The target is an XRE family transcriptional regulator from Bifidobacterium pseudolongum.

Target sequence: MSETTTVSFRTDREVKEEAKALFESMGMDLSTALNVFLRQSILDNGMPFTIMRERPANIKARRQVDSA

Starting antibody Fv, numbered sequentially along each chain: VH: QVQLVQSGAEVRKPGASVKVSCKASGDSINYEPISWVRQAPGQGLEWMGSILSKLDITAYAQKFQGRVTITADESTSTAYMELSSLRSEDTAIYYCARLDFGRLAWGSWGKGTLVTVSS VL: DIQMTQSPSTLSASIGDRVTITCRASEGIFIFVAWYQQKPGKAPKLLIYKASRLQSGAPSRFSGSGSGTDFTLTISSLQPDDFATYYCQQLYKRPLTFGGGTKLEIK

A model of the two together, with the target as the first chain:
């Protein structure tokens, strides 16, 4: 069993609140979503997504490039 | 425009189960959550749970945990809600609704399925 | 669970009136409120999302406001088609709870 610890960081309040609501709408709390990101980053040995300014027109195509 | 087509009215006895379907026409149900909401006669709206089938995520309201099962069939674009151990207070109209992620609101609703539980 | 307290439960008004319906959340939910209209025997229909954004196809006489815990739905000039029951809903934290509803009746 791994020990658990707390991670804290600063972010824009609006970004935090909108992300929370988004993940809640998916059925996850924010901490679960962030833990998924950390684990995927370790598995991929890098950033597990392509950084974009705007949401892509085809969300399905974006998922196919996440292993880089 | 997505239309959500629900299965027809059901009558059940207490202790039985019922399974209601919700078929999306026009596009796949996989990429935005489908939620189930019920409304007892003369009462308000009550969220039961949701499924996001692309990520295999379900969420249930605590009140229904253990009695409700929400599933989806991606090949037919159909979501299902099964409610077991039915009681008379489960008599209600059961709606499916689709979340719009950009709006964070339910912009598409099925017409509802009446489930009547009577002895 | 976040409770959504909606008031009034019943409202009588005349065509042409300005109508205001309120909804209070038991804790802060930022702007993540939707408003729905429901007519007898019909499914709810989305009017307002993110507290103040008008849904495509909804009449411009509907508006929403608020953030945090206190939210309002306003109909600027009541029309015959507006007699219905209205629900607020929070979409900030599961379970995704609704207000108790406001039945808007003709005076």
């Amino acid at each position: 069993m791994s020990e658990t610890t707390t991670v804290s960081f600063r972010t824009d309040r609006e970004v935090k609140e909108e992300a929370k609501a988004l993940f809640e709408s998916m059925g996850m709390d924010l901490s679960t979503a962030l833990n998924v990101f950390l684990r995927q980053s370790i598995l991929d040995n890098g950033m597990p997504f392509t950084i974009m300014r705007e949401r892509p027109a085809n969300i399905k195509a974006r998922r196919q490039v996440d292993s880089a | 425009q997505v239309q959500l087509v629900q299965s027809g009215a059901e009558v059940r006895k207490p202790g039985a189960s019922v399974k209601v379907s919700c078929k999306a026409s026009g596009d796949s149900i996989n990429y935005e959550p489908i939620s189930w909401v019920r409304q007892a006669p003369g009462q308000g709206l009550e969220w039961m749970g949701s499924i996001l089938s692309k990520l295999d995520i379900t969420a249930y309201a605590q009140k229904f945990q253990g009695r409700v099962t929400i599933t989806a069939d991606e090949s037919t674009s159909t979501a299902y809600m099964e409610l077991s151990s039915l009681r008379s207070e489960d008599t209600a109209i059961y709606y499916c609704a689709r979340l719009d992620f950009g709006r964070l609101a339910w912009g598409s609703w099925g017409k509802g399925t009446l489930v009547t539980v009577s002895s | 669970d976040i409770q959504m307290t909606q008031s009034p439960s019943t409202l009588s008004a005349s065509i042409g009136d300005r109508v205001t319906i309120t909804c209070r959340a038991s804790e802060g939910i930022f702007i993540f409120v939707a408003w729905y209209q429901q007519k007898p025997g019909k499914a709810p229909k989305l009017l307002i999302y993110k507290a103040s954004r008008l849904q495509s196809g909804a009449p411009s006489r509907f508006s929403g406001s608020g953030s945090g815990t206190d939210f309002t739905l306003t109909i600027s000039s009541l029309q015959p088609d507006d007699f219905a029951t209205y629900y607020c809903q929070q979409l900030y934290k599961r379970p995704l709870t609704f207000g108790g509803g406001t039945k808007l009746e003709i005076k």

All structures and binding outcomes here are computed predictions, not measurements.

## Light-chain R94

Problem: What does R to N at position 94, in CDR-L3, do?

Solution: The modelled interaction gets weaker. Neither design settles into a reliable pose, so contacts cannot explain why. The starting design remains the current lead.

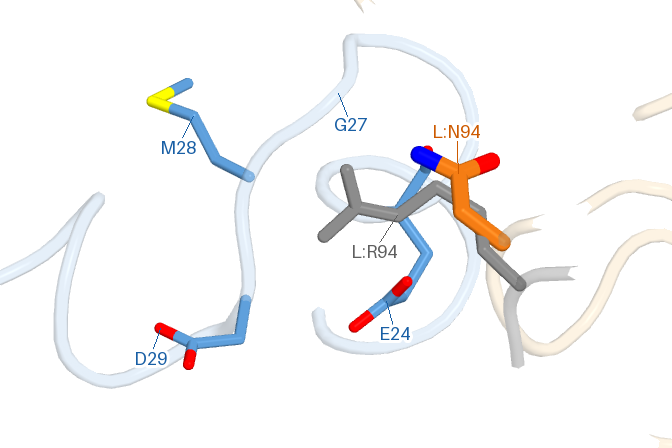
Light-chain R to N at position 94, with the old side chain gray, the new orange, and target E24, G27, M28 and D29 blue. Here and below, any dashes link polar atoms that lie close in one sampled model; a bond that most other predictions lack is treated as absent in the text.

## Heavy-chain L55

Problem: How does L to Y at position 55, in CDR-H2, fare?

Solution: Predicted binding is about the same. The tyrosine finds no consistent target contact and is not kept.

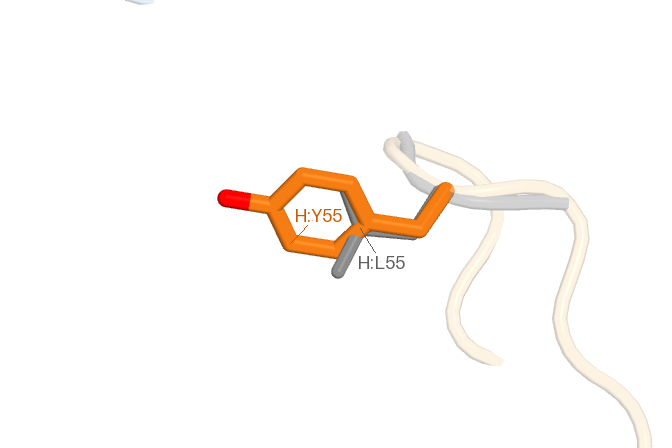
Heavy-chain L to Y at position 55, with no target residue close enough to draw.

## Light-chain L96

Problem: What follows from L to F at position 96, in CDR-L3?

Solution: The modelled interaction gets much stronger. Where the pose was uncertain, F96 now rests against target E24 and S25, its broad ring probably supplying surface that leucine cannot. This variant becomes the current lead.

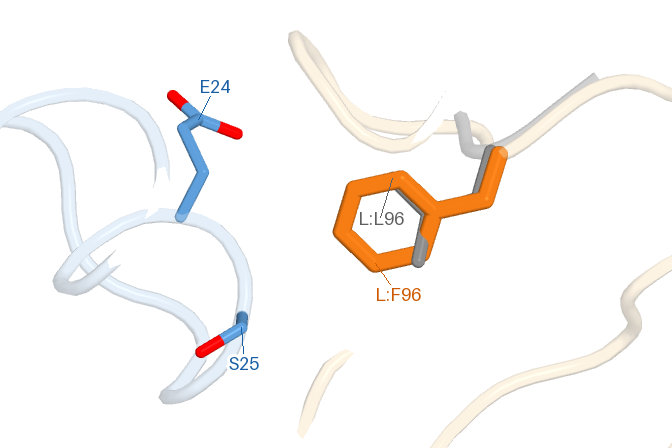
Light-chain L to F at position 96, with target E24 and S25.

## Light-chain F96

Problem: What about F to K at position 96?

Solution: Predicted binding weakens sharply, and the pose becomes unreliable. Despite the acidic target E24 nearby, a flexible positive side chain apparently cannot replace the ring's packing. F96 stays.

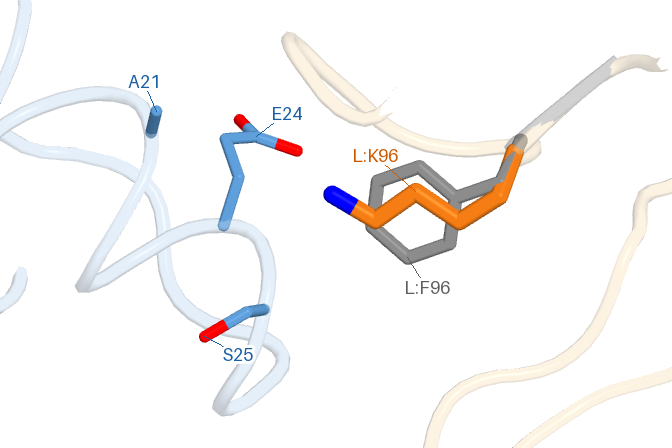
Light-chain F to K at position 96, with target A21, E24 and S25.

## Light-chain K93

Problem: What does K to E at position 93, in CDR-L3, change?

Solution: The modelled interaction strengthens. Lysine only grazes target K20 and E24, whereas glutamate forms a salt bridge with K20, a charge pairing that likely explains the gain. The current lead now carries E93 and F96.

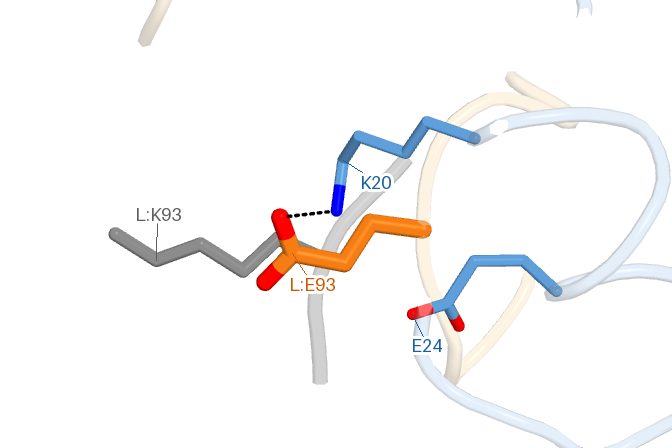
Light-chain K to E at position 93, with target K20 and E24.

## Heavy-chain Y31, R98 and D100

Problem: What happens with Y to S at position 31 in CDR-H1, plus R to H at position 98 and D to M at position 100 in CDR-H3?

Solution: The modelled interaction holds level. None of these positions steadily touches the target before or after, and the mutations are dropped.

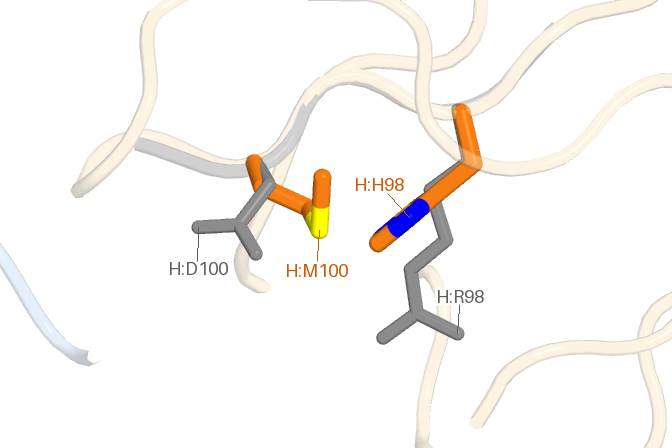
Heavy-chain D to M at position 100 and R to H at position 98, with no target residue in range.

## Heavy-chain G102

Problem: How does G to N at position 102, in CDR-H3, fare?

Solution: Predicted strength hardly moves. Unlike glycine, asparagine hydrogen-bonds to and packs against target R55, and heavy-chain Y31 gains contact with target R63. However, light-chain K50 now lies near R55, and these like charges may offset the gains. G102 stays.

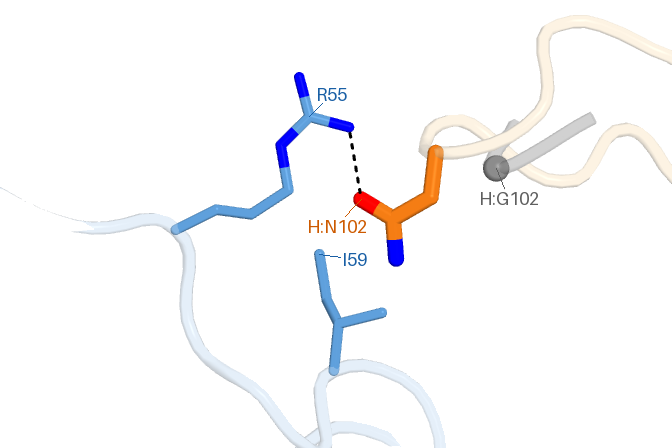
Heavy-chain G to N at position 102, with target R55 and I59.

## Light-chain F32

Problem: What comes of F to G at position 32, in CDR-L1?

Solution: The modelled interaction gets far weaker. The ring covers target E17, E18 and A21, and glycine has no side chain to replace it. The pose shifts, and light-chain K50 loses its salt bridge to target E18. New contacts, including heavy-chain D27 and Y31 with target R63, evidently fail to compensate. F32 stays.

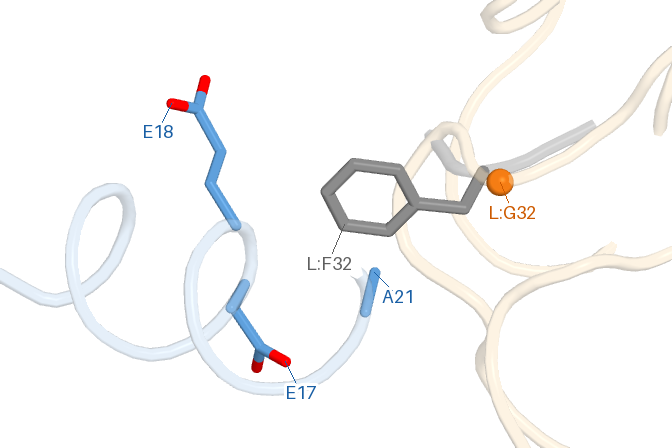
Light-chain F to G at position 32, with target E17, E18 and A21.

## Heavy-chain Y31

Problem: What does Y to L at position 31, in CDR-H1, do?

Solution: Little changes in the modelled interaction. Neither side chain holds a target contact, so the result is unsurprising. Y31 stays.

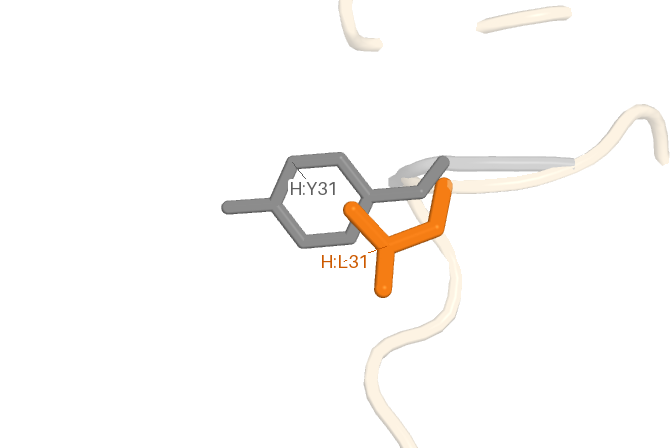
Heavy-chain Y to L at position 31, with no target residue near enough to show.

## Light-chain F30

Problem: What follows from F to I at position 30, in CDR-L1?

Solution: The result is a weaker modelled interaction. Phenylalanine spans target R13, E14 and E17, while isoleucine reaches only E17. The ring's reach seems to matter beyond hydrophobicity alone, and F30 stays.

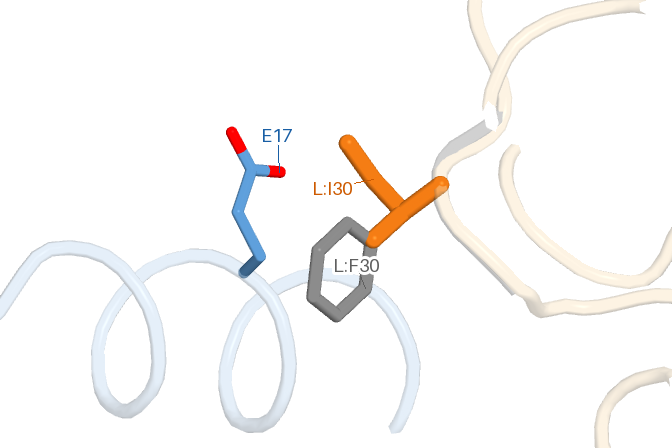
Light-chain F to I at position 30, with target E17.

## Light-chain Y92

Problem: How does Y to P at position 92, in CDR-L3, fare?

Solution: Predicted binding falls steeply, leaving no dependable pose. Tyrosine hydrogen-bonds to target E17 and lies against E17 and K20. Proline lacks both the donor and the aromatic face, and may also distort the loop. Y92 stays.

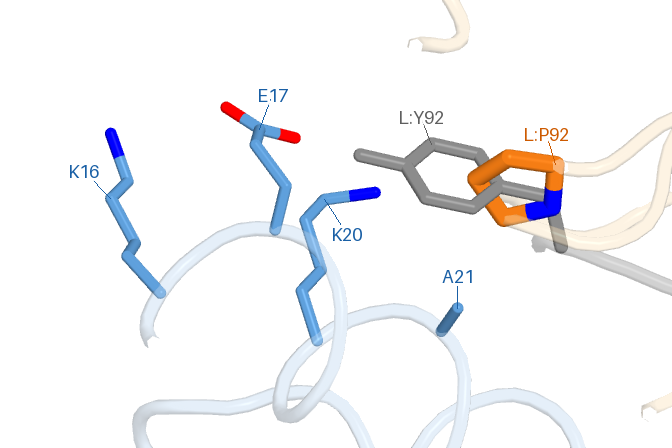
Light-chain Y to P at position 92, with target K16, E17, K20 and A21.

## Light-chain L91

Problem: What does L to H at position 91, in CDR-L3, change?

Solution: The modelled interaction is essentially unchanged. Leucine brushes target A21, and histidine brushes A21 and S25. The pose shifts and heavy-chain L99 loses its packing against S25, with no evident net cost. L91 stays.

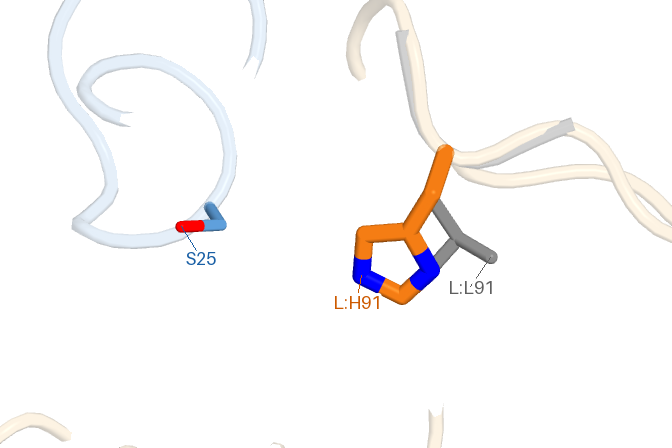
Light-chain L to H at position 91, with target S25.

## Heavy-chain I57, light-chain L91 and E93

Problem: What happens with heavy-chain I to E at position 57 in CDR-H2, plus light-chain L to I at position 91 and E to Q at position 93?

Solution: The modelled interaction weakens greatly, and the pose moves. Snug packing of I57 against target G27 and M28 gives way to glancing contact, and neutral Q93 loses the salt bridge to target K20. Position 91 still just reaches target A21. Either loss could matter, but their effects cannot be separated. All three mutations are dropped.

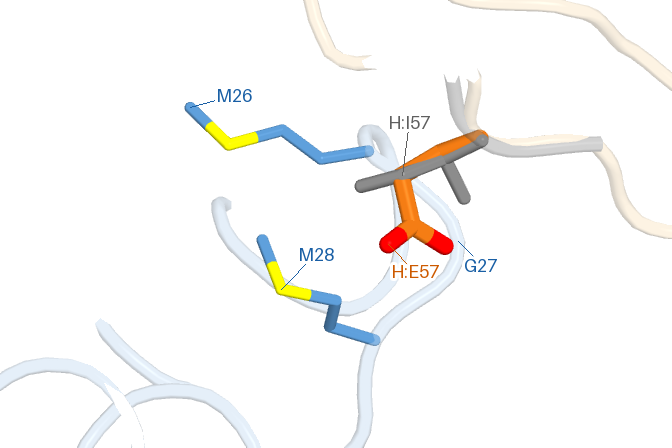
Heavy-chain I to E at position 57, with target M26, G27 and M28.

## Light-chain Y92

Problem: What about Y to H at position 92?

Solution: The modelled interaction gets weaker. Histidine keeps the hydrogen bond to target E17 and the contact with K20, but no longer packs against E17, suggesting that the larger ring contributes too. Y92 stays.

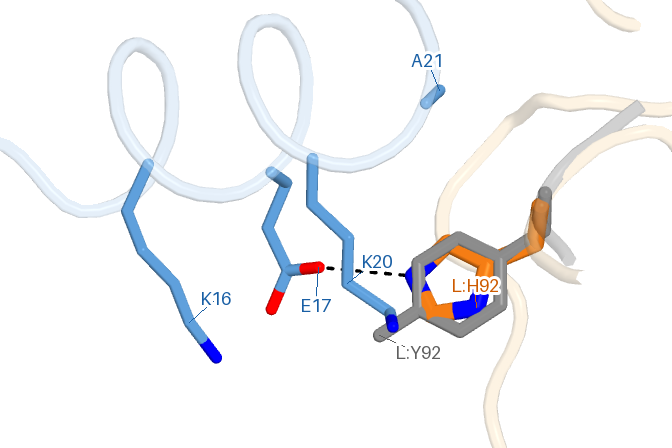
Light-chain Y to H at position 92, with target K16, E17, K20 and A21.

## Heavy-chain L104

Problem: What comes of L to Y at position 104, in CDR-H3?

Solution: Predicted binding stays comparable. Tyrosine retains leucine's packing on target A21 and L22 and adds packing and a hydrogen bond with E18. The contacts do not explain the lack of gain, and L104 stays.

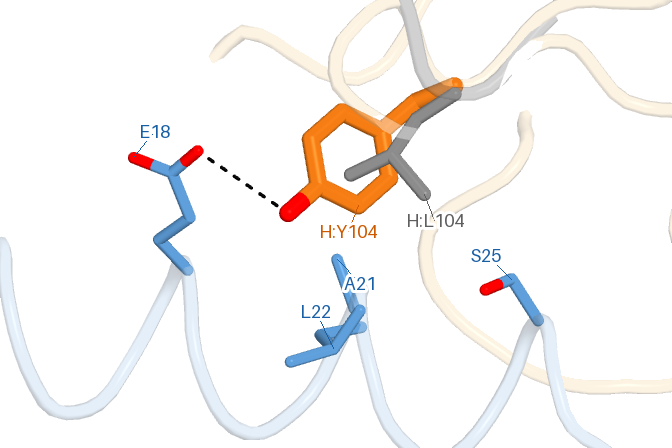
Heavy-chain L to Y at position 104, with target E18, A21, L22 and S25.

## Light-chain E93

Problem: What does E to D at position 93 do?

Solution: The modelled interaction loses strength. The salt bridge to target K20 survives, and light-chain Y92 gains a backbone hydrogen bond to K20. But the shorter aspartate puts its charge near target E24, probably causing repulsion. E93 stays.

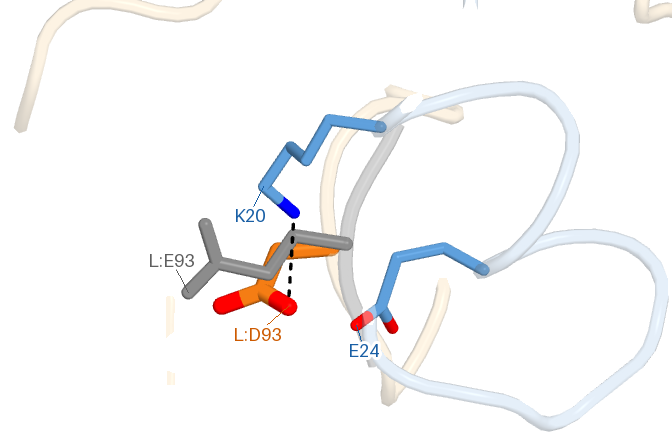
Light-chain E to D at position 93, with target K20 and E24.

## Light-chain Y92

Problem: How does Y to D at position 92 fare?

Solution: A much weaker modelled interaction results, with no trustworthy pose. Aspartate removes the ring and the donor to target E17, and may repel that glutamate. Y92 stays.

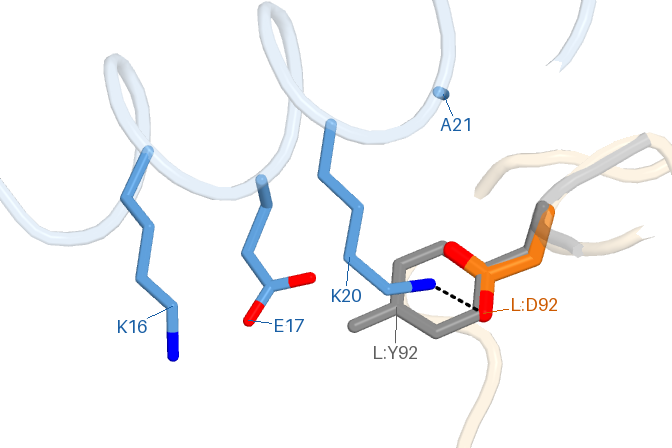
Light-chain Y to D at position 92, with target K16, E17, K20 and A21.

## Heavy-chain L52, L99 and F101

Problem: What happens with L to F at position 52 in CDR-H2, plus L to N at position 99 and F to L at position 101 in CDR-H3?

Solution: The modelled interaction gets stronger. Position 52 still packs against target M26, and position 101 against L22 and M26. N99 trades leucine's packing on target S25 for a hydrogen bond to its backbone. That bond or a closer hydrophobic fit may help, but no mutation can be credited alone. All three join the current lead.

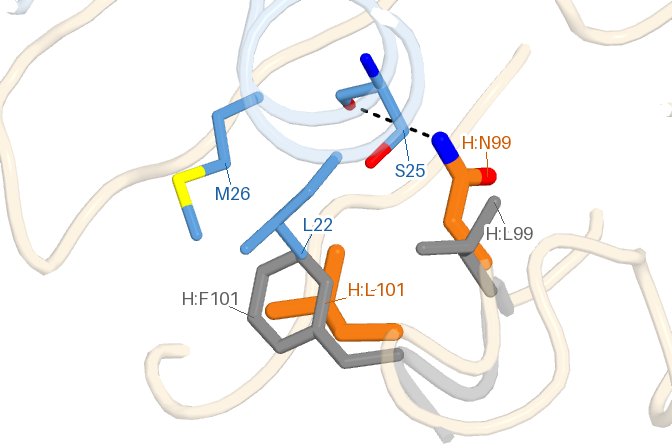
Heavy-chain F to L at position 101 and L to N at position 99, with target L22, S25 and M26.

## What the target wants

The best design combines light-chain E93 and F96 with heavy-chain F52, N99 and L101. Its predicted binding is far stronger than the start's, with moderate confidence in the interface.

Its sequence: VH: QVQLVQSGAEVRKPGASVKVSCKASGDSINYEPISWVRQAPGQGLEWMGSIFSKLDITAYAQKFQGRVTITADESTSTAYMELSSLRSEDTAIYYCARNDLGRLAWGSWGKGTLVTVSS VL: DIQMTQSPSTLSASIGDRVTITCRASEGIFIFVAWYQQKPGKAPKLLIYKASRLQSGAPSRFSGSGSGTDFTLTISSLQPDDFATYYCQQLYERPFTFGGGTKLEIK

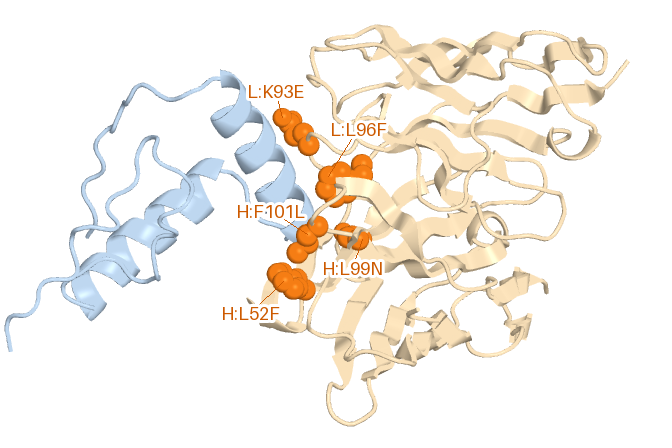
The whole final complex, with the target pale blue, the binder pale orange and changed side chains as orange spheres.

The predictions favor light-chain aromatic rings along the target's helical surface: F30 against E14 and E17, F32 against E17, E18 and A21, Y92 against E17 and K20, and F96 against E24 and S25. Tyrosine also donates a hydrogen bond to E17.

They favor matching charges too, with light-chain K50 pairing with target E18, E93 with K20, and R94 with E24. R94 also reaches target G27 and M28.

On the heavy chain, hydrophobic F52, I57, L101 and L104 cover target A21, L22 and M26 through M28, while polar N99 bonds to the S25 backbone. Heavy-chain positions 31, 55, 98 and 100 show little preference among the residues tried.

The models argue against removing or shrinking the light-chain rings, placing lysine or aspartate at light-chain 93, or swapping light-chain R94 for asparagine. Charge at heavy-chain 57 is suspect, though never tested alone.